# Side-chain substitutions in a minibinder against a Hydrogenophaga DjlA-domain protein

Target, a co-chaperone DjlA N-terminal domain-containing protein from Hydrogenophaga: MKAYSVNSPEAAARVLAMAMLADGQYSMTEIRALDRQQAPERLGLSPEAFKAVVDDFCQDLLLAGGGQWTGVVDPAIRDQLMSEVTDRGLQDLILLQCETLMLSDGHLADGEVELLDALSAAWRRPVLV

Starting design, a 63-residue minibinder: SEEEDQEVLDELKELAKRSALAFYYLTRFFVLLAFFIKPEERYEPLVDFYEKLKAFVEAEEAQ

Predicted complex (target, then binder):
């Protein structure tokens, strides 16, 4: 798994990518939600840089699964990615983007619920106050 | 239209159930579609990708 600098735009983008994978709906409603937010630009990335982060993440996950693609992010990897974002403002932005994406079609899969719980526990609890 | 785009995307998702590599390629294509292709320009790339992915899955199954 590639390592990014703490609070880098790339680290933030990879958390959003993890939310996209956890959602797994791949719907036009999700695309509209992402377009309306201008998500890469708000994180400080060009669309090209954002795509490179997502492609690298997908490749890392495929290799970690031994060539088998499931779209599921292991809890240890999830915890690593969340630990790379410690800035309160960045955490709030990413959480808003993830919630908007995951709630865009009104349904939460088991993987989405687990991810939202992990984000809330890591970023919204005593460390945030 | 977005309805036509969604119909092609639904067919793509059915192909992806048949092949783990097809699912991997669809995941990466979805990112391209979301961030690099304007909403009004999505249908042709979707159909083109569907034809390619279908050919890939069918060739894989024929082995």
């Amino acid at each position: 798994m590639k390592a990014y600098s703490v609070n880098s735009p790339e680290a933030a983008a990879r958390v959003l990518a993890m939310a996209m994978l956890a959602d797994g709906q791949y719907s036009m409603t999700e695309i509209r939600a992402l377009d309306r937010q201008q998500a890469p630009e708000r994180l400080g990335l060009s669309p090209e840089a954002f795509k490179a982060v997502v492609d690298d993440f997908c490749q890392d996950l495929l290799l970690a699964g031994g060539g088998q693609w499931t779209g599921v992010v292991d809890p240890a990897i999830r915890d690593q990615l969340m630990s790379e974002v410690t800035d309160r403002g960045l955490q709030d932005l990413i959480l808003l983007q993830c919630e908007t994406l995951m709630l865009s079609d009104g349904h939460l899969a088991d993987g989405e619920v687990e991810l939202l719980d992990a984000l809330s526990a890591a970023w919204r609890r005593p460390v945030l106050v | 239209s977005e309805e036509e785009d969604q119909e092609v995307l639904d067919e793509l998702k059915e192909l992806a159930k048949r092949s783990a590599l097809a699912f991997y390629y669809l995941t990466r294509f979805f990112v391209l579609l979301a961030f690099f292709i304007k909403p009004e320009e999505r249908y042709e790339p979707l159909v083109d990708f569907y034809e390619k992915l279908k050919a890939f899955v069918e060739a894989e199954e024929a082995q």

The site combined nonpolar residues on the target's helices, including Leu21, Ile31, Leu34 and Phe50, with loops carrying Tyr26 and Trp69. The binder's second helix lay across this surface, while its first helix ran beside target Gln25 to Met28. Salt bridges joined binder Glu2 to target Arg32 and binder Arg28 to target Asp55.

All structures and outcomes described here were predicted by computation, not measured.

## 1. Ala20Pro

Carrying Ala20Pro, the binder was predicted to bind worse than the starting design. Ala20, in the second helix, had only grazed target Gln68 and Trp69, and with proline the binder could not be placed reliably. Proline lacks a backbone amide hydrogen and may have disturbed the helix. Alanine stayed.

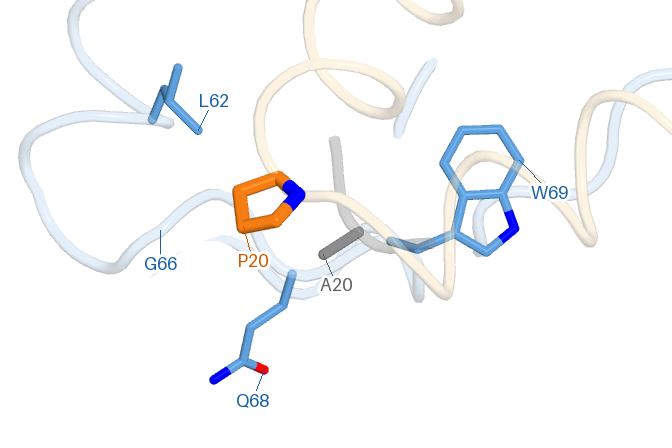
Ala20Pro near target Gln68 and Trp69, with the old side chain gray, the new one orange and target residues blue. In every panel, a dashed line is a polar contact in that particular model; some don't hold up in repeat predictions, and the text doesn't count them.

## 2. Asp5Phe

According to the prediction, Asp5Phe left the binder about as good at holding the target. Asp5, in the first helix, had rested against target Met28; phenylalanine reached Ile31 as well. Among other shifts, binder Gln6 moved its packing from target Met28 to Ser27, so gains and losses may have cancelled. The substitution was not kept.

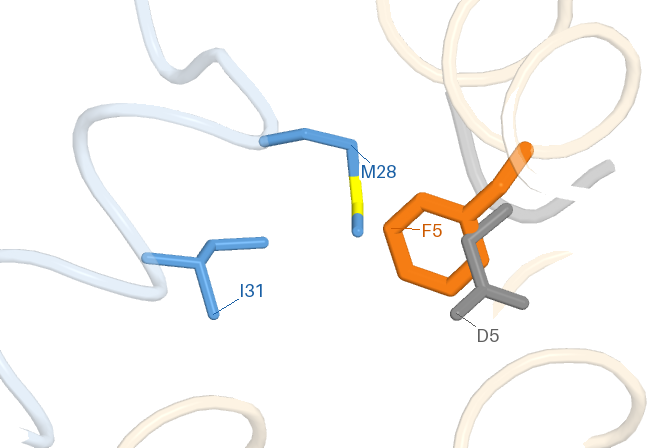
Asp5Phe with target Met28 and Ile31.

## 3. Lys13Asn

Per the model, Lys13Asn boosted affinity greatly. Lys13, in the first helix, had hydrogen-bonded to the backbone of target Gln25. Asparagine packed against Gln25 and bonded to the backbone of Tyr26 instead, and its short amide probably held this loop more precisely than flexible lysine could. Binder Phe23 also gained target Leu21, while binder Thr27 traded target Trp69 for Cys58. This variant became the working design.

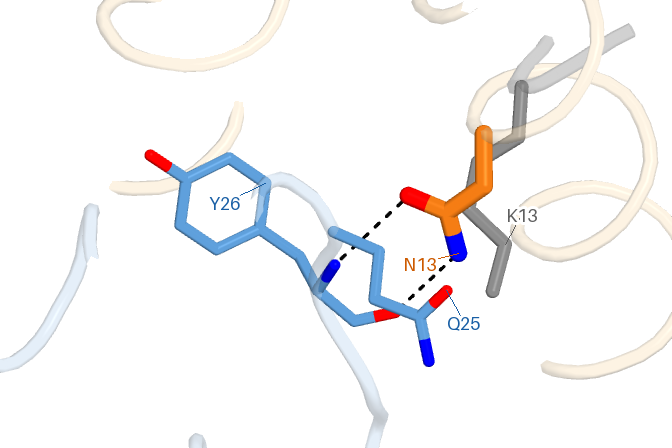
Lys13Asn with target Gln25 and Tyr26.

## 4. Leu32Ala

After Leu32Ala, the computed affinity was about the same. Leucine on the second helix had leaned on target Lys51, which alanine scarcely reached. Packing against that flexible side chain apparently contributed little. The working design kept leucine.

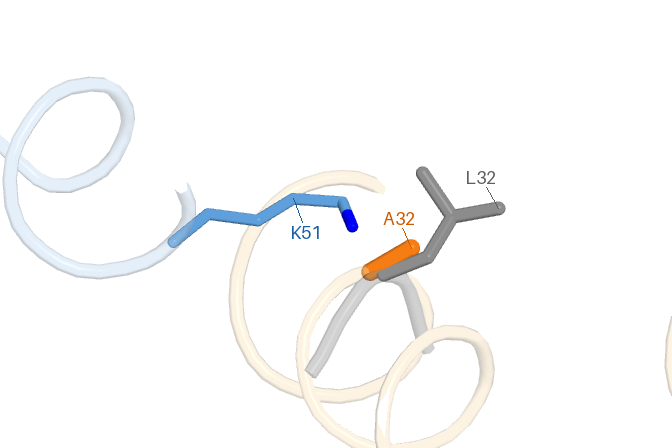
Leu32Ala with target Lys51.

## 5. Phe23Ile

Carrying Phe23Ile, the binder was predicted to bind worse than the working design. From the second helix, the ring had touched target Leu21, Gly24, Tyr26, Trp69 and Gly71; isoleucine retained only Gly24 and Trp69. New contacts elsewhere, including a backbone hydrogen bond between binder Ala20 and target Trp69, apparently could not replace the broad aromatic surface. Phe23 stayed.

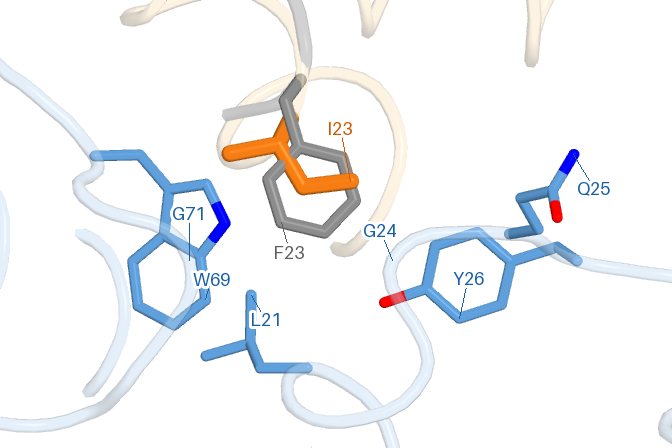
Phe23Ile with target Leu21, Gly24, Tyr26, Trp69 and Gly71.

## 6. Asn13Ser

According to the prediction, Asn13Ser made the binder worse at holding the target. Serine still lay against target Gln25 but lost the hydrogen bond to the Tyr26 backbone, probably because its hydroxyl fell short. Asparagine was retained.

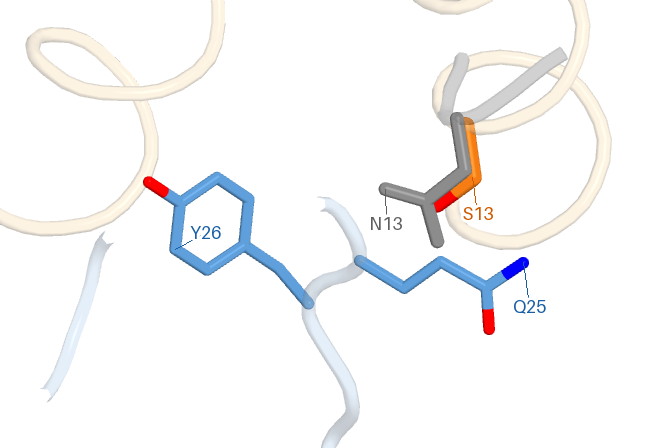
Asn13Ser with target Gln25 and Tyr26.

## 7. Phe30Val

Per the model, Phe30Val raised affinity. At this second-helix position, valine kept the contacts with target Tyr26 and Ile31 but gave up Met20. Binder Ala34 shifted from target Ile31 to Leu34, binder Phe35 gained target Asp35, and binder Ala20 gained target Gln68. Removing bulk may have let the helix settle more comfortably along the site. The variant became the working design, now carrying Asn13 and Val30.

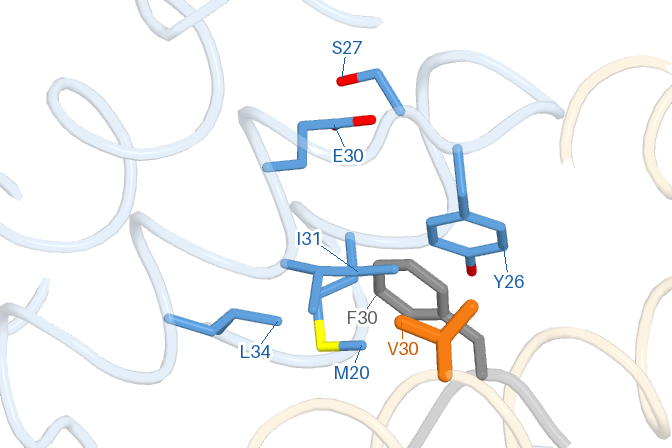
Phe30Val with target Met20, Tyr26, Ile31 and Leu34.

## 8. Leu32Asp

After Leu32Asp, the predicted affinity was essentially unchanged. Aspartate replaced leucine's packing against target Lys51 with a salt bridge to it. Such pairs often gain little because both charges must shed water, and together with the alanine result this suggested a tolerant position. Leucine remained.

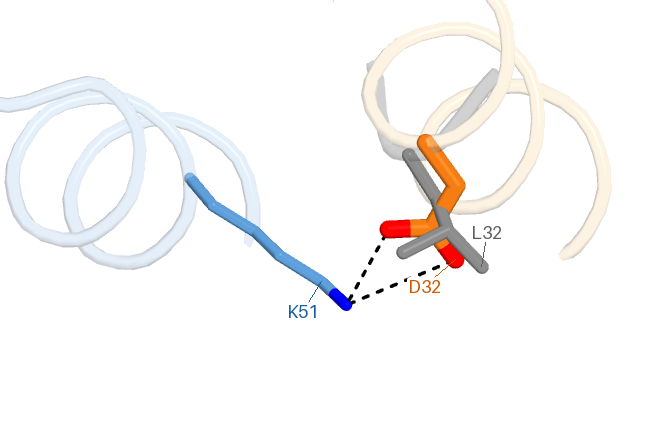
Leu32Asp with target Lys51.

## 9. Phe35Gln

Carrying Phe35Gln, the binder was predicted to bind far worse than the working design. Phe35, late in the second helix, had nestled among target Leu34, Asp35, Pro40 and Phe50, whereas glutamine met only Pro47. Binder Phe36 also lost target Pro47 and Glu48, and binder Arg42 lost its salt bridge to target Asp35, although binder Ile37 gained target Met28 and Arg32. The ring had probably anchored this end of the helix in a largely nonpolar patch ill suited to an amide. Phe35 stayed.

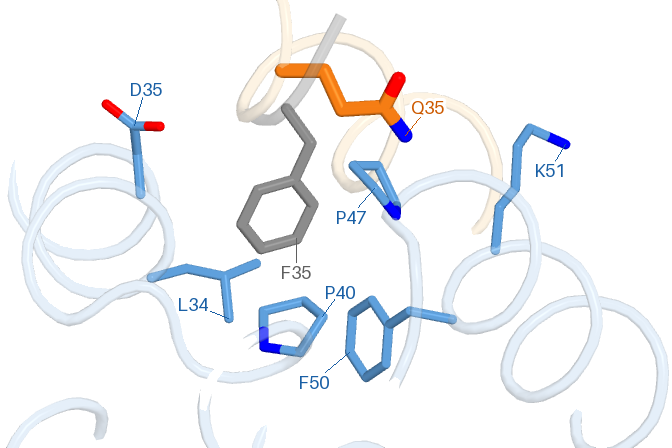
Phe35Gln with target Leu34, Asp35, Pro40, Pro47 and Phe50.

## 10. Phe23Tyr

According to the prediction, Phe23Tyr made little difference to the binder's hold. Tyrosine preserved the ring's packing against target Leu21, Gly24, Tyr26 and Trp69, and added hydrogen bonds to the backbone of the first two. Those bonds may only have repaid the cost of taking the hydroxyl out of water. The working design kept phenylalanine.

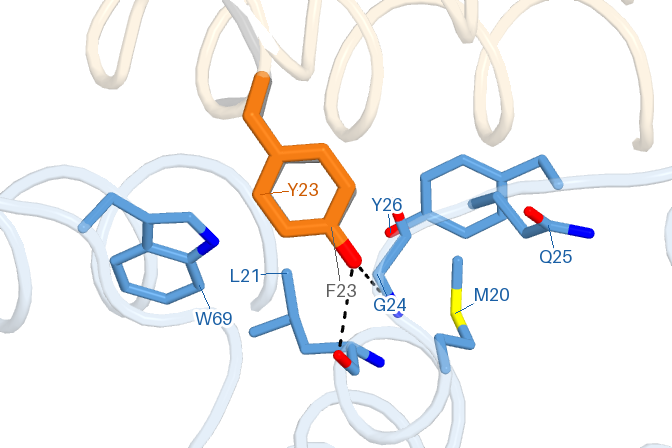
Phe23Tyr with target Leu21, Gly24, Tyr26 and Trp69.

## 11. Lys17Tyr

Per the model, Lys17Tyr lowered affinity sharply. Lys17, in the first helix, had merely brushed target Gln25, and the variant gave no trustworthy binding geometry. A rigid ring might have crowded the target loop, but the contacts did not explain the loss. Lysine was retained.

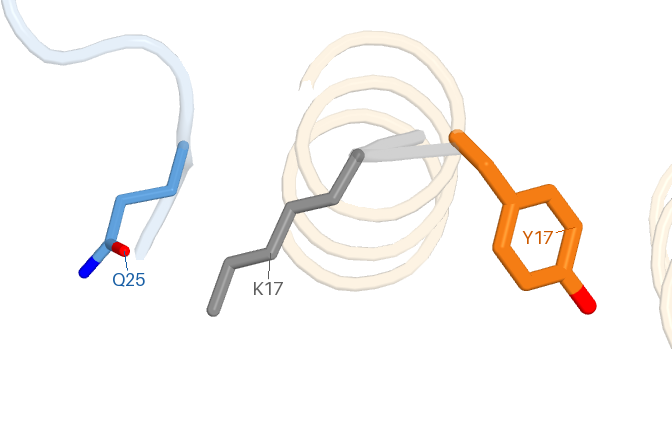
Lys17Tyr near target Gln25, with the variant laid onto the earlier design's pose.

## 12. Phe36Lys

After Phe36Lys, the computed affinity was lower. The second-helix phenylalanine had covered target Pro47, Glu48 and Lys51; lysine left them for a salt bridge with target Asp35. The charge pair seemed to be worth less than the ring's packing, and the substitution was dropped.

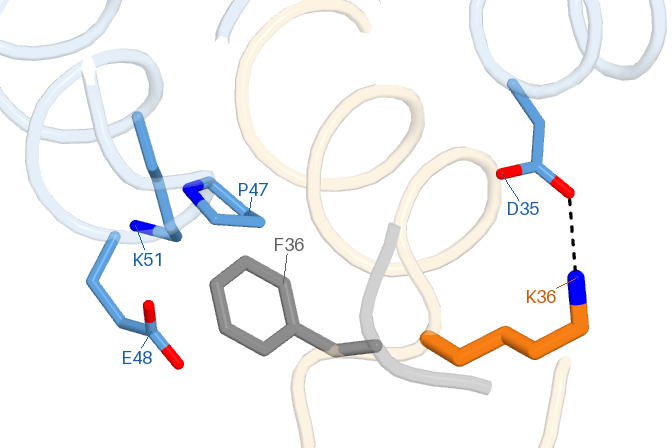
Phe36Lys with target Asp35, Pro47, Glu48 and Lys51.

## 13. Phe23Val

Carrying Phe23Val, the binder was expected to bind worse than the working design. Valine held target Trp69 but lost Leu21, Gly24 and Tyr26, while binder Asn13 and Lys17 made new contacts with target Gln25. Like isoleucine, it probably could not span the space that a ring filled. Phe23 again stayed.

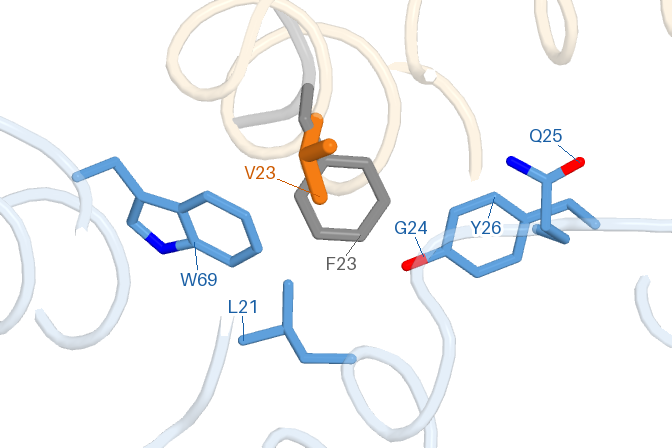
Phe23Val with target Leu21, Gly24, Tyr26 and Trp69.

## 14. Asn13Ala

According to the prediction, Asn13Ala made the binder far worse at holding the target. Alanine formed no lasting contact, losing both the packing against target Gln25 and the bond to the Tyr26 backbone. This may explain why it cost more than serine, which had kept the packing. It was not adopted.

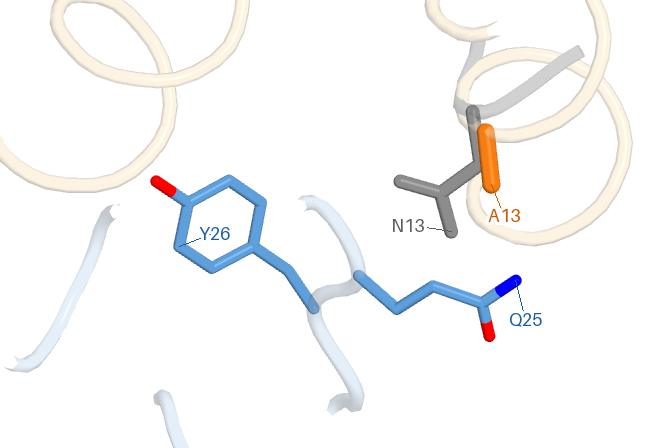
Asn13Ala with target Gln25 and Tyr26.

## 15. Asp5Phe

Per the model, Asp5Phe, now made alongside Asn13 and Val30, lowered affinity greatly. Phenylalanine touched target Met28, as aspartate had, but did not reach Ile31 as it had in variant 2. Binder Gln6 lost its packing against target Met28, and binder Phe35 lost target Asp35. The ring may have unsettled the interface without compensation here, though these modest changes hardly explained so large a drop. Asp5 remained.

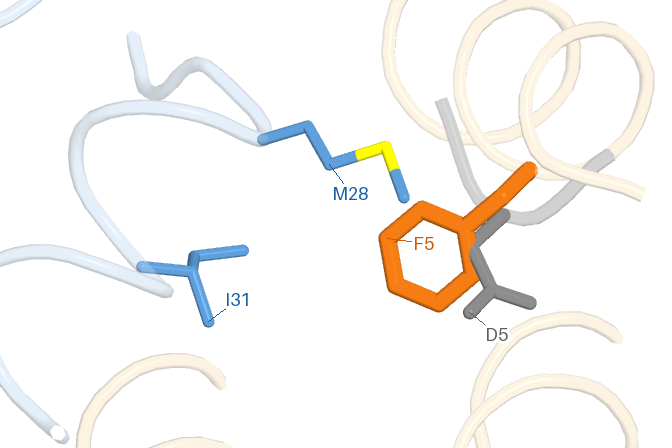
Asp5Phe with target Met28 and Ile31.

## 16. Asn13Gln

After Asn13Gln, the predicted affinity was far lower. Glutamine lay against target Gln25 and Tyr26 but lacked the backbone hydrogen bond. Its extra methylene probably carried the amide out of position, suggesting that reach mattered as much as the chemical group. Asparagine stayed.

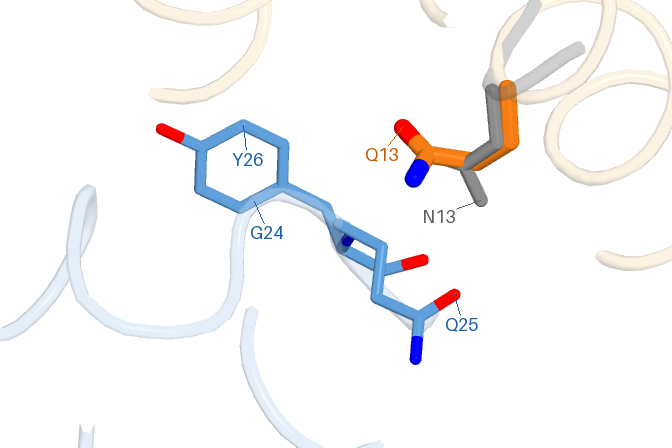
Asn13Gln with target Gly24, Gln25 and Tyr26.

## The final design

The best design was variant 7, which combined Lys13Asn with Phe30Val and was predicted to bind far better than the start, with a confidently modelled interface.

Final sequence: SEEEDQEVLDELNELAKRSALAFYYLTRFVVLLAFFIKPEERYEPLVDFYEKLKAFVEAEEAQ

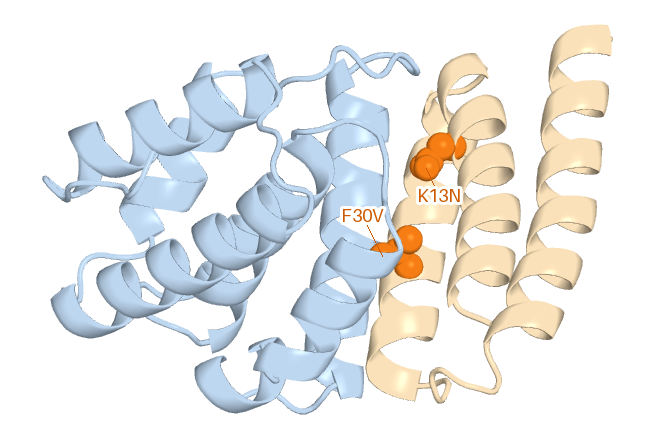
The final complex, with the target pale blue, the binder pale orange and the side chains that differ from the start as orange spheres.

## What this target wants from a binder

The predictions favored asparagine at binder position 13, the only residue tried there that bonded to the backbone of target Tyr26. Along the binder's second helix, they favored phenylalanine or tyrosine at 23, against target Tyr26 and Trp69, and compact valine over phenylalanine at 30. They also favored phenylalanine at 35, against target Leu34, Pro40 and Phe50, and at 36, over target Pro47. Binder position 32 accepted leucine, alanine or aspartate alike.

The predictions disfavored branched aliphatic residues at binder position 23, glutamine at 35, lysine at 36, proline at 20 and tyrosine at 17. Phenylalanine at 5 was neutral in one background and very costly in another, so tolerance did not always transfer. New salt bridges brought no predicted gain at 32 or 36; the better designs paired a well-placed hydrogen bond to the target backbone with nonpolar side chains sized to fit.